Interviewer: The site on this helix-turn-helix domain protein mixes exposed aromatic rings with lysines and acids, so an antibody Fv has to cover greasy surface while accommodating the charges around it.

The target sequence: MEIRCRLGELLEERGLMKKFIAKKLEVSPQTVSSWIHNNHFIPMDKAFWLADFLGVKVDDLYEIKKDPQ

The starting Fv, numbered sequentially along each chain: VH: EVQLQQSGTVLARPGASVKMSCKASGYTFTSYALHWVKQRPGQGLEWIGTINRDGRTASYNQKFKGKAKLTAVTSASTAYMEVSSLTNEDSAVYYCTREIDYFNFGLGYWGQGTSVTVSS VL: DVLMTQTPLSLPVSLGDQASISCRSSQSSQSEILALLLEWYLQKPGQSPKLLIYKASNRFSGVPDRFSGSGSGTDFTLKISRVEAEDLGVYYCFQPSLDDTFGGGTKLEIK

Predicted structure:
Amino acid sequence: MEIRCRLGELLEERGLMKKFIAKKLEVSPQTVSSWIHNNHFIPMDKAFWLADFLGVKVDDLYEIKKDPQ
Amino acid sequence: EVQLQQSGTVLARPGASVKMSCKASGYTFTSYALHWVKQRPGQGLEWIGTINRDGRTASYNQKFKGKAKLTAVTSASTAYMEVSSLTNEDSAVYYCTREIDYFNFGLGYWGQGTSVTVSS
Amino acid sequence: DVLMTQTPLSLPVSLGDQASISCRSSQSSQSEILALLLEWYLQKPGQSPKLLIYKASNRFSGVPDRFSGSGSGTDFTLKISRVEAEDLGVYYCFQPSLDDTFGGGTKLEIK
């Protein structure tokens, strides 16, 4: 089972820059990149903000890939 | 009730520095960042920058980098702005302000302003 | 470097008139979400600015329904259906997107 962050494509689809998100969430752009590249999970409070801002559910920030059976 | 109480009027000489304060009440200080806005007499509003909710990291309008320094003492629920190397162009009212809530933009709560006059 | 241009610079009215104030951004936002983050403020003489509208059209708490905001892209409008004496002052638009920028202001005053 693999959990993949969808933030990168969600931002790109909406024309949003990582630096804008970083500024509003009070994190570095490197932190946003670490979420996008699955190095770290988005903290829950920031995930709720992002879901609300992007017009999606919190669940939509991640994709679950099951192993092939 | 959210309140932002700013320090009093400052008369200063050119070349000096001024440090003004913004004391917050009616909410958890570390739950929101504070913004600072400048207004010269008869002029419009200019955004200066923001001190993050943790009180340690600030971001600035490029125009004010090196001119303004934003800090906070979170245990005292107080933010500070220091304006250095004062000139006549720094004579203004300076406001602190906070966004309406976590999910929405909009500077809904404003301090009463600190008037700074720079004169020789 | 985004400029927010307000028109008119001064708007003389009679009490009870409808008033309309425009705000135009020098650059189109790359995102519709960012374009809609436009805010309106009123500053009365000797007072701090007060938030009227956020996200282009949402009234802040306590703001009378005679105030309405609209617009998209680069062009936004604040309308006051029936001007009252308490509405006099300077109106500012503000874009909290990439370039946190206030407009130059529109003074609403009595003829």

How do the two meet?

Designer: Every structure and binding verdict here comes from computation, not experiment. VH CDR-H2 meets target Glu26, CDR-H3 lays aromatic rings around target Trp49, and VL reaches target Phe20, Lys23 and Phe53. Binder residues always carry VH or VL, and the rest are the target's. Each trial builds on the reference, the best design so far, and is compared with it.

Interviewer: Trial 1 changes VH Asn52 to Ile. Gain, loss or no change?

Designer: A large predicted loss. The asparagine rests against Glu26, while the variant finds no reliable placement. A branched hydrocarbon may be a poor neighbour for that carboxylate.

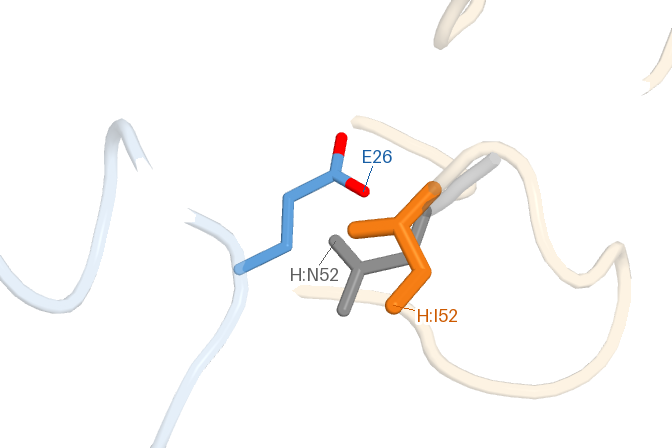
VH Asn52 to Ile beside Glu26, with the old side chain gray, the new one orange and target residues blue. Only one of the repeated predictions is pictured each time, with dashes for its possible hydrogen bonds; the discussion ignores those that don't recur across predictions.

Interviewer: Trial 2 pairs VH Asn52 to Glu with VH Arg53 to Lys. Does that enhance binding?

Designer: No, predicted binding falls sharply, and the complex becomes uncertain. VH Arg53 holds Glu26 through a salt bridge and a backbone hydrogen bond. Lysine keeps the charge, but the new glutamate could repel Glu26. Either mutation might be responsible.

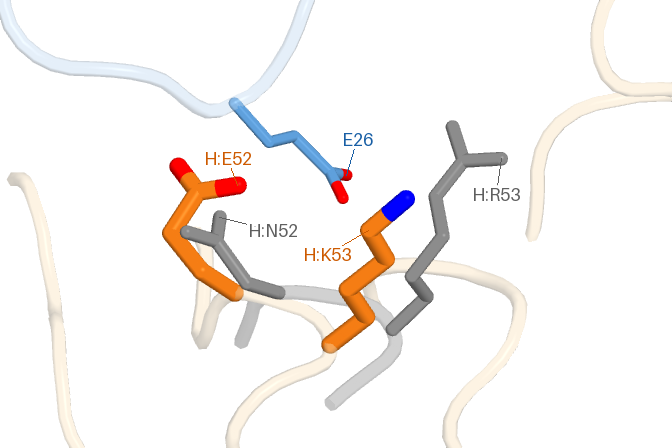
VH Asn52 to Glu and VH Arg53 to Lys, with Glu26.

Interviewer: Tell me whether trial 3, VH Phe105 to Thr with VL Ser31 to Asn, affects binding.

Designer: It seems to: modelled binding is far weaker, with no dependable arrangement. The phenylalanine touches Phe20, Lys24, Trp49 and Phe53, a patch threonine is probably too small to cover. The serine's hydrogen bond to the Arg14 backbone is also at stake.

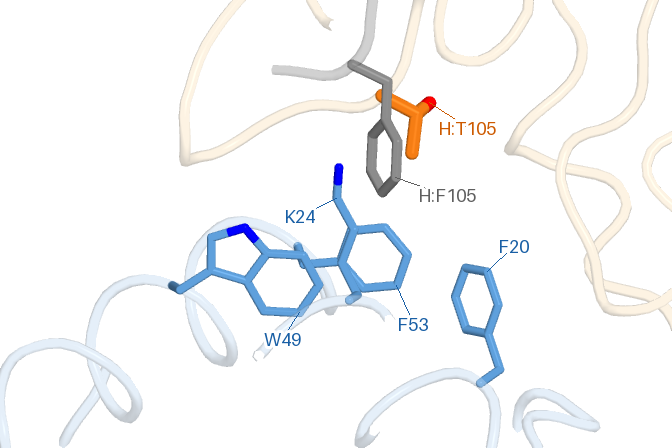
VH Phe105 to Thr among Phe20, Lys24, Trp49 and Phe53.

Interviewer: Briefly, trial 4: VL Asp100 to Gln and binding?

Designer: Impairs it, in the prediction. The aspartate, in CDR-L3, forms a salt bridge with Lys23. Neutral glutamine cannot, which may be why the variant has no settled position.

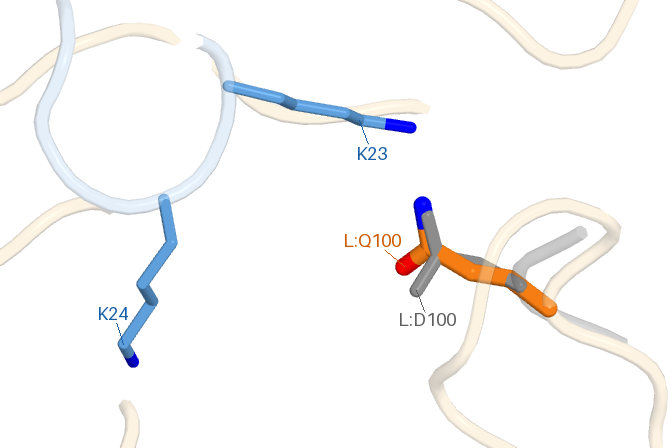
VL Asp100 to Gln near Lys23 and Lys24.

Interviewer: Does trial 5, VH Ala33 to Arg, weaken or strengthen the grip?

Designer: Strengthens the predicted grip, so this becomes the reference. Alanine in CDR-H1 only grazes Glu26. Arginine reaches it, forms a salt bridge and hydrogen-bonds to the Lys24 backbone. That apparently outweighs the nearby positive charge of Lys24 and a lost contact between VL Leu98 and Phe20.

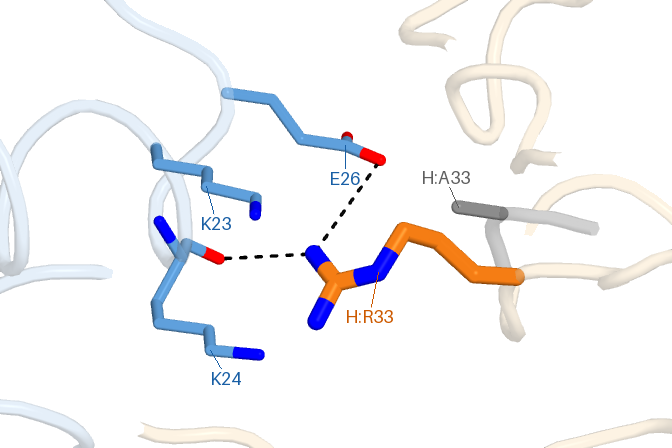
VH Ala33 to Arg with Lys23, Lys24 and Glu26.

Interviewer: Trial 6 combines VH Arg33 to His, VH Arg53 to Trp, VH Phe103 to Met and VL Ser31 to Lys. Gain or loss?

Designer: A large computed loss, without a trustworthy complex. Both arginines that pair with Glu26 go, as does the ring lying on Phe48, Trp49 and Asp52. The lysine also puts positive charge near Arg14. No single cause can be picked out.

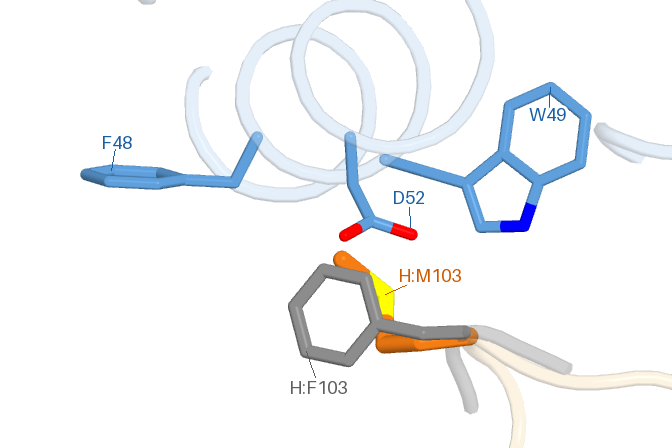
VH Phe103 to Met, laid onto the reference pose, with Phe48, Trp49 and Asp52.

Interviewer: Does trial 7, VH Phe103 to Tyr with VL Ser29 to Leu, enhance binding?

Designer: No, it is predicted to reduce binding greatly. The tyrosine keeps Asp52 but loses Phe48 and Trp49, and neither residue at VL position 29 makes steady contact. Reduced aromatic packing may contribute, though neither mutation is isolated.

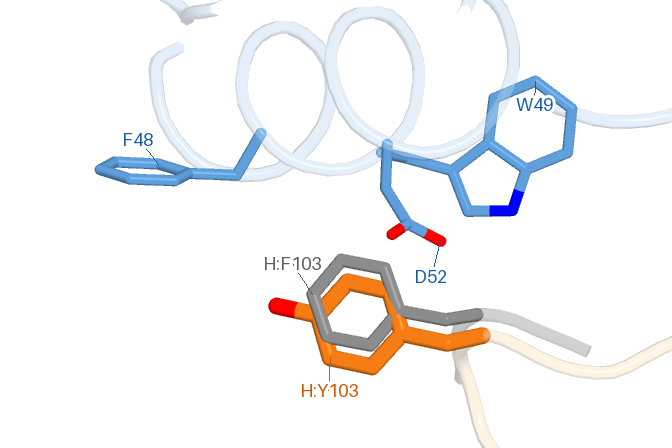
VH Phe103 to Tyr with Phe48, Trp49 and Asp52.

Interviewer: Tell me whether trial 8, VH Phe103 to Asp with VL Asp100 to Glu, changes things.

Designer: It seems to: computed binding weakens. The glutamate preserves the Lys23 salt bridge, but the new aspartate merely brushes Trp49, and an acid probably suits the surroundings of Asp52 poorly. VH Tyr102 loses its hydrogen bond to the Asp45 backbone and VL Leu37 leaves Phe20, although VL Leu98 picks up Met17 and Lys19.

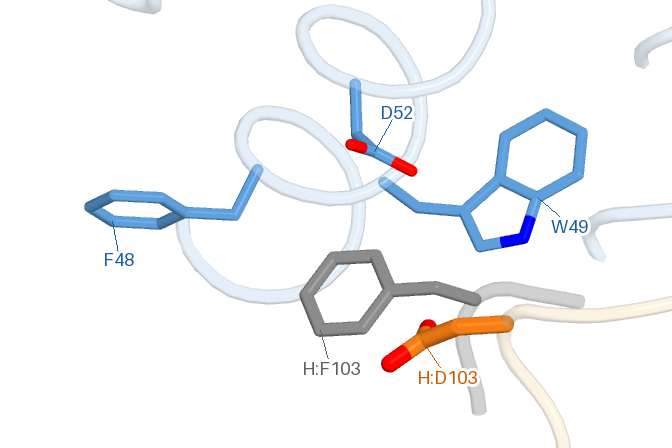
VH Phe103 to Asp with Phe48, Trp49 and Asp52.

Interviewer: Briefly, trial 9: VH Arg33 to Ser plus VH Phe103 to Tyr?

Designer: Impairs predicted binding badly. Serine hydrogen-bonds to Glu26 but gives up the salt bridge and the bond to the Lys24 backbone. The tyrosine touches Trp49 and Asp52 while missing Phe48. Losing the charge pair is a plausible part of the cost.

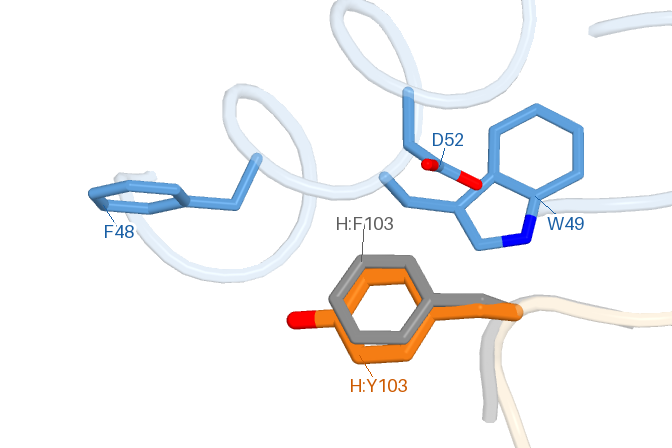
VH Phe103 to Tyr alongside Phe48, Trp49 and Asp52.

Interviewer: Trial 10 takes VH Arg33 to Asp, VH Tyr102 to Val, VH Phe105 to Tyr and VL Pro96 to Tyr. Weaker or stronger?

Designer: Much weaker in the model, which cannot place it reliably. An acid replaces a partner of Glu26, and valine removes the ring lying against Asp45 and Trp49. The new tyrosines add bulk where Phe20 and Lys24 sit. Any of these could matter.

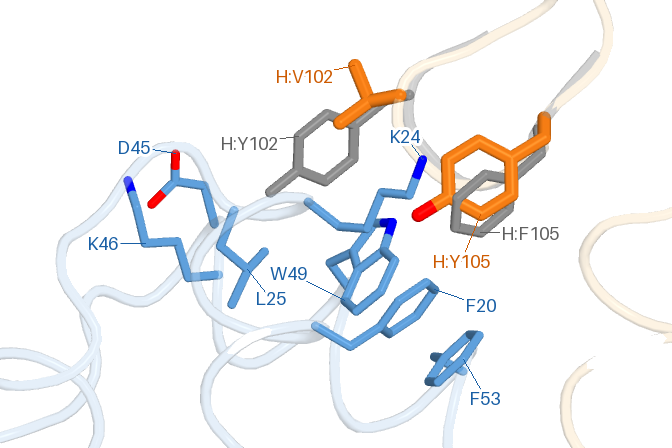
VH Phe105 to Tyr and VH Tyr102 to Val, laid onto the reference pose, with residues including Phe20, Asp45, Trp49 and Phe53.

Interviewer: Trial 11 has VH Arg33 to Asn, VH Phe103 to Asn, VL Ile33 to Leu and VL Pro96 to Asp. Gain or loss?

Designer: A large predicted loss, with the docking unresolved. The asparagines remove a salt bridge to Glu26 and a ring on Trp49. The isoleucine touches Phe53, and the proline only skims Phe20 and Lys24, but the effects of replacing them cannot be separated out.

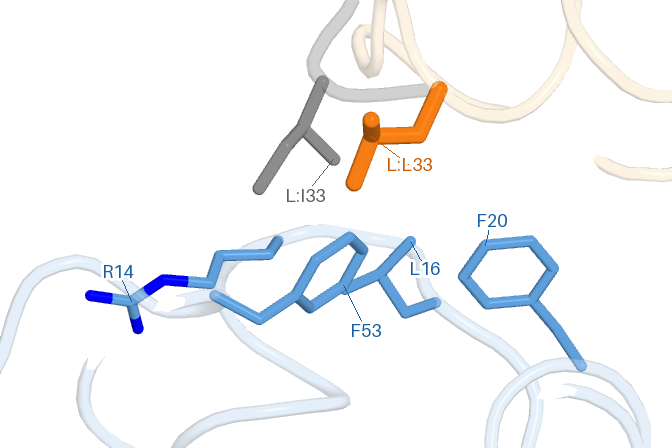
VL Ile33 to Leu with Arg14, Leu16, Phe20 and Phe53.

Interviewer: Trial 12 brings VH Ser59 to Tyr, VH Phe103 to Tyr, VL Gln30 to Asp and VL Pro96 to Glu. Does it enhance binding?

Designer: Yes, predicted binding improves, and all four enter the reference. VL Glu96 forms a salt bridge with Lys24. From positions that had no steady contact, VH Tyr59 lies against Lys23 and VL Asp30 meets Arg14, hydrogen-bonding backbone to backbone. VH Tyr103 retains only Trp49.

The Fv also shifts. VH Trp47 and VL Ser97 gain Lys23, and VL Leu98 gains Met17, while VH Phe105 leaves Phe20, VL Leu34 leaves Leu16 and VH Tyr102 loses its bond to Asp45. Fuller engagement of the lysines may explain the gain, but the credit belongs to the group.

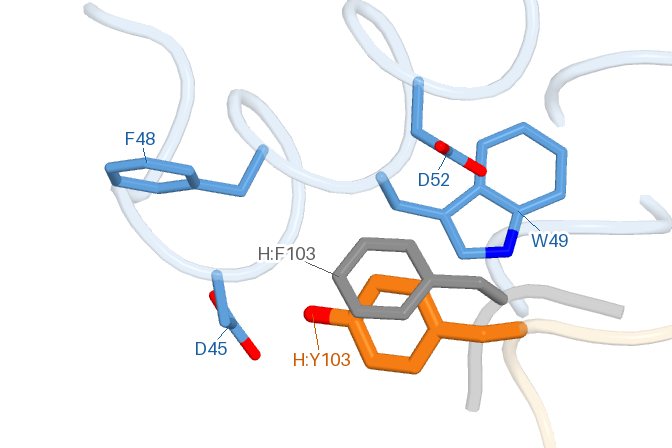
VH Phe103 to Tyr with Asp45, Phe48, Trp49 and Asp52.

Interviewer: Tell me whether trial 13, VL Asp100 to Tyr, affects binding.

Designer: It seems to: predicted binding weakens greatly. Tyrosine touches Lys23 and hydrogen-bonds to Lys24, but the salt bridge is gone, and VH Trp47 and VL Ser97 lose Lys23 too. Together with the glutamine result, this suggests the negative charge matters.

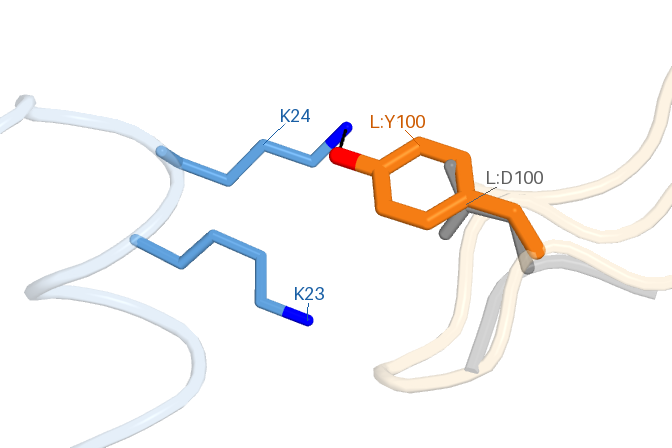
VL Asp100 to Tyr near Lys23 and Lys24.

Interviewer: Briefly, trial 14: VH Asn52 to Gly with VH Ile100 to Leu?

Designer: Impairs modelled binding. Glycine hardly reaches Glu26, and VH Asp54 now sits near that like charge. Neither residue at VH position 100 contacts the target steadily. VL Ile33 trades Leu16 for Leu54, while VL Leu34 regains Leu16. Asparagine may offer the size and neutral polarity that suit Glu26.

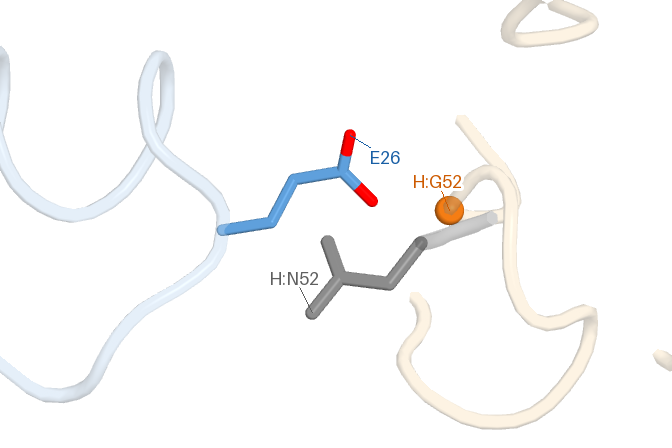
VH Asn52 to Gly beside Glu26.

Interviewer: Does trial 15, VH Phe105 to Leu with VL Ser97 to Gly, weaken or strengthen the grip?

Designer: Weakens it, by prediction. Leucine loses Trp49 and only grazes Lys24 and Phe53. Glycine keeps the backbone hydrogen bond to Lys23, and VH Arg33 adds one to that residue's backbone, so the missing ring is the likelier cause.

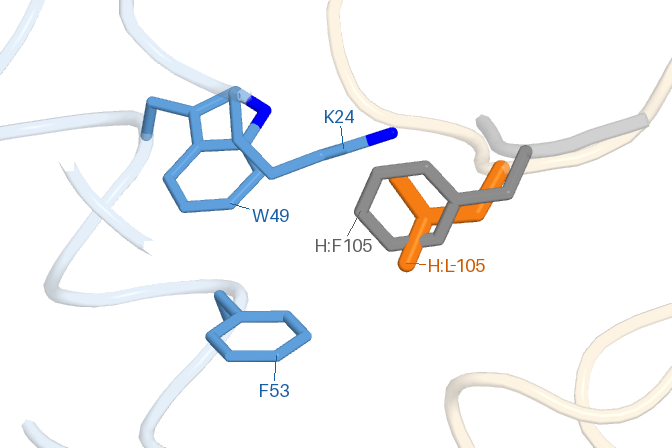
VH Phe105 to Leu with Lys24, Trp49 and Phe53.

Interviewer: Trial 16 is VH Arg33 to His with VH Tyr59 to Trp. Gain or loss?

Designer: A large computed loss, leaving no convincing complex. Histidine is shorter and mostly neutral, so it probably cannot replace the salt bridge to Glu26. Tryptophan may also fit poorly where tyrosine meets Lys23.

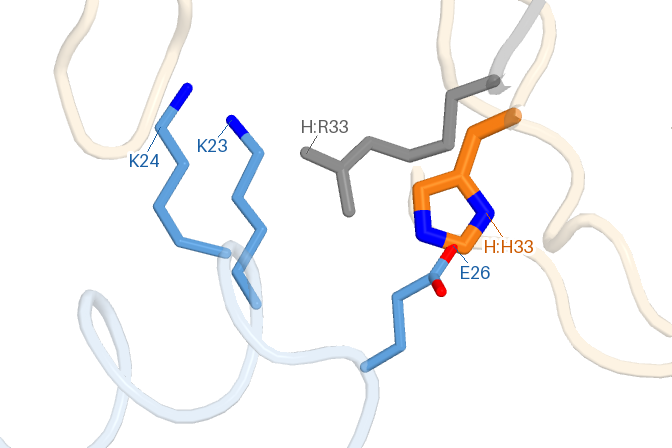
VH Arg33 to His, laid onto the reference pose, with Lys23, Lys24 and Glu26.

Interviewer: Trial 17 combines VH Arg33 to Ser, VL Ile33 to Val, VL Leu37 to Ile and VL Ser97 to Gly. Does it enhance binding?

Designer: No, expected binding drops steeply and the placement is uncertain. A Glu26 salt bridge goes again. VL Ile33 covers Arg14, Leu16 and Phe53, and VL Leu37 covers Phe20 and Phe53, so reshaping them could loosen the packing as well.

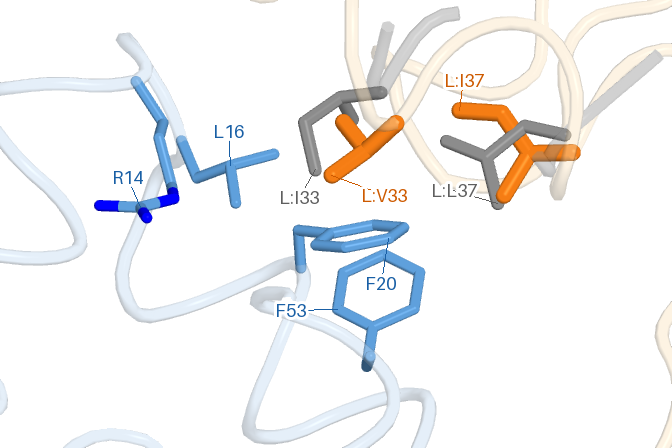
VL Ile33 to Val and VL Leu37 to Ile with Arg14, Leu16, Phe20 and Phe53.

Interviewer: Tell me whether trial 18, VL Ser29 to Leu with VL Glu32 to Arg, affects binding.

Designer: It seems to: predicted binding improves, giving a new reference. In CDR-L1, leucine settles on Gly15 and Leu16, where serine barely reached Arg14 and Gly15. The glutamate had no steady contact, whereas arginine hydrogen-bonds to the backbones of Asp52 and Phe53, whose carbonyls near a helix end plausibly welcome positive charge. The leucine found no steady contact in trial 7, so its role probably depends on the surrounding design.

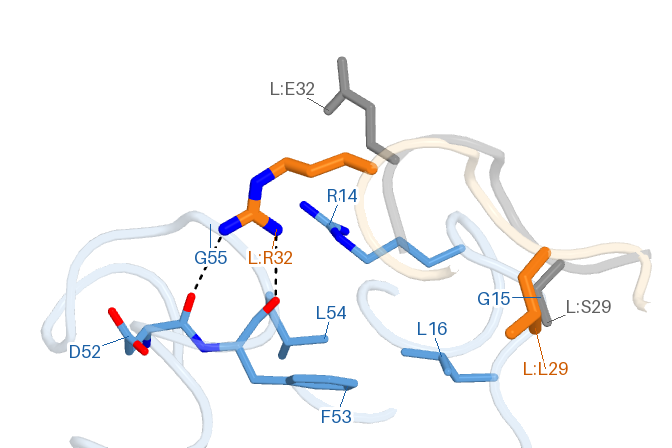
VL Ser29 to Leu and VL Glu32 to Arg with residues including Gly15, Leu16, Asp52 and Phe53.

Interviewer: Which design comes out best overall?

Designer: That one, with a confidently modelled interface and far better predicted binding than the start. It carries VH Arg33, Tyr59 and Tyr103, and VL Leu29, Asp30, Arg32 and Glu96.

Its sequence: VH: EVQLQQSGTVLARPGASVKMSCKASGYTFTSYRLHWVKQRPGQGLEWIGTINRDGRTAYYNQKFKGKAKLTAVTSASTAYMEVSSLTNEDSAVYYCTREIDYYNFGLGYWGQGTSVTVSS VL: DVLMTQTPLSLPVSLGDQASISCRSSQSLDSRILALLLEWYLQKPGQSPKLLIYKASNRFSGVPDRFSGSGSGTDFTLKISRVEAEDLGVYYCFQESLDDTFGGGTKLEIK

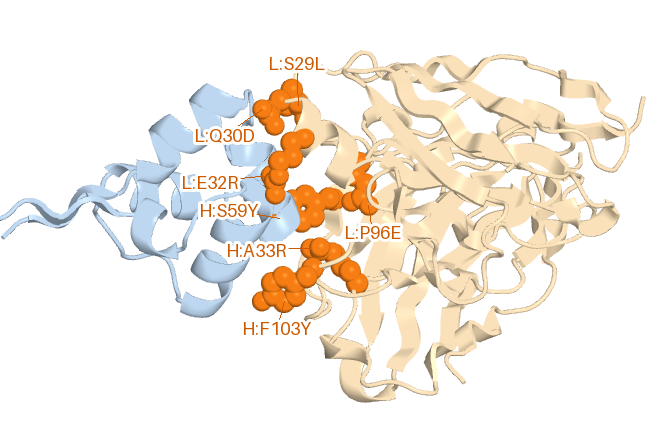
The whole final complex, target pale blue and binder pale orange, with side chains that differ from the start as orange spheres.

Interviewer: So what does this target want from a binder?

Designer: The predictions favor matched charges around an aromatic core. Glu26 takes arginines at VH positions 33 and 53, with neutral VH Asn52 alongside. Lys23 and Lys24 take the acids VL Asp100 and VL Glu96, with VH Tyr59 lying against Lys23. Trp49 takes rings at VH positions 102, 103 and 105, the last also covering Phe53. Aliphatic VL Leu29, Ile33, Leu37 and Leu98 spread over Leu16, Phe20 and Phe53, while VL Asp30 and Arg32 bond to exposed target backbone.

The predictions argue against removing those charges, putting acids beside Glu26 or trading the CDR-H3 rings for smaller side chains. Support is most direct for VH Arg33, VH Asn52 and VL Asp100, each tested by a single mutation. The other preferences are inferred from contacts and from mutations made together.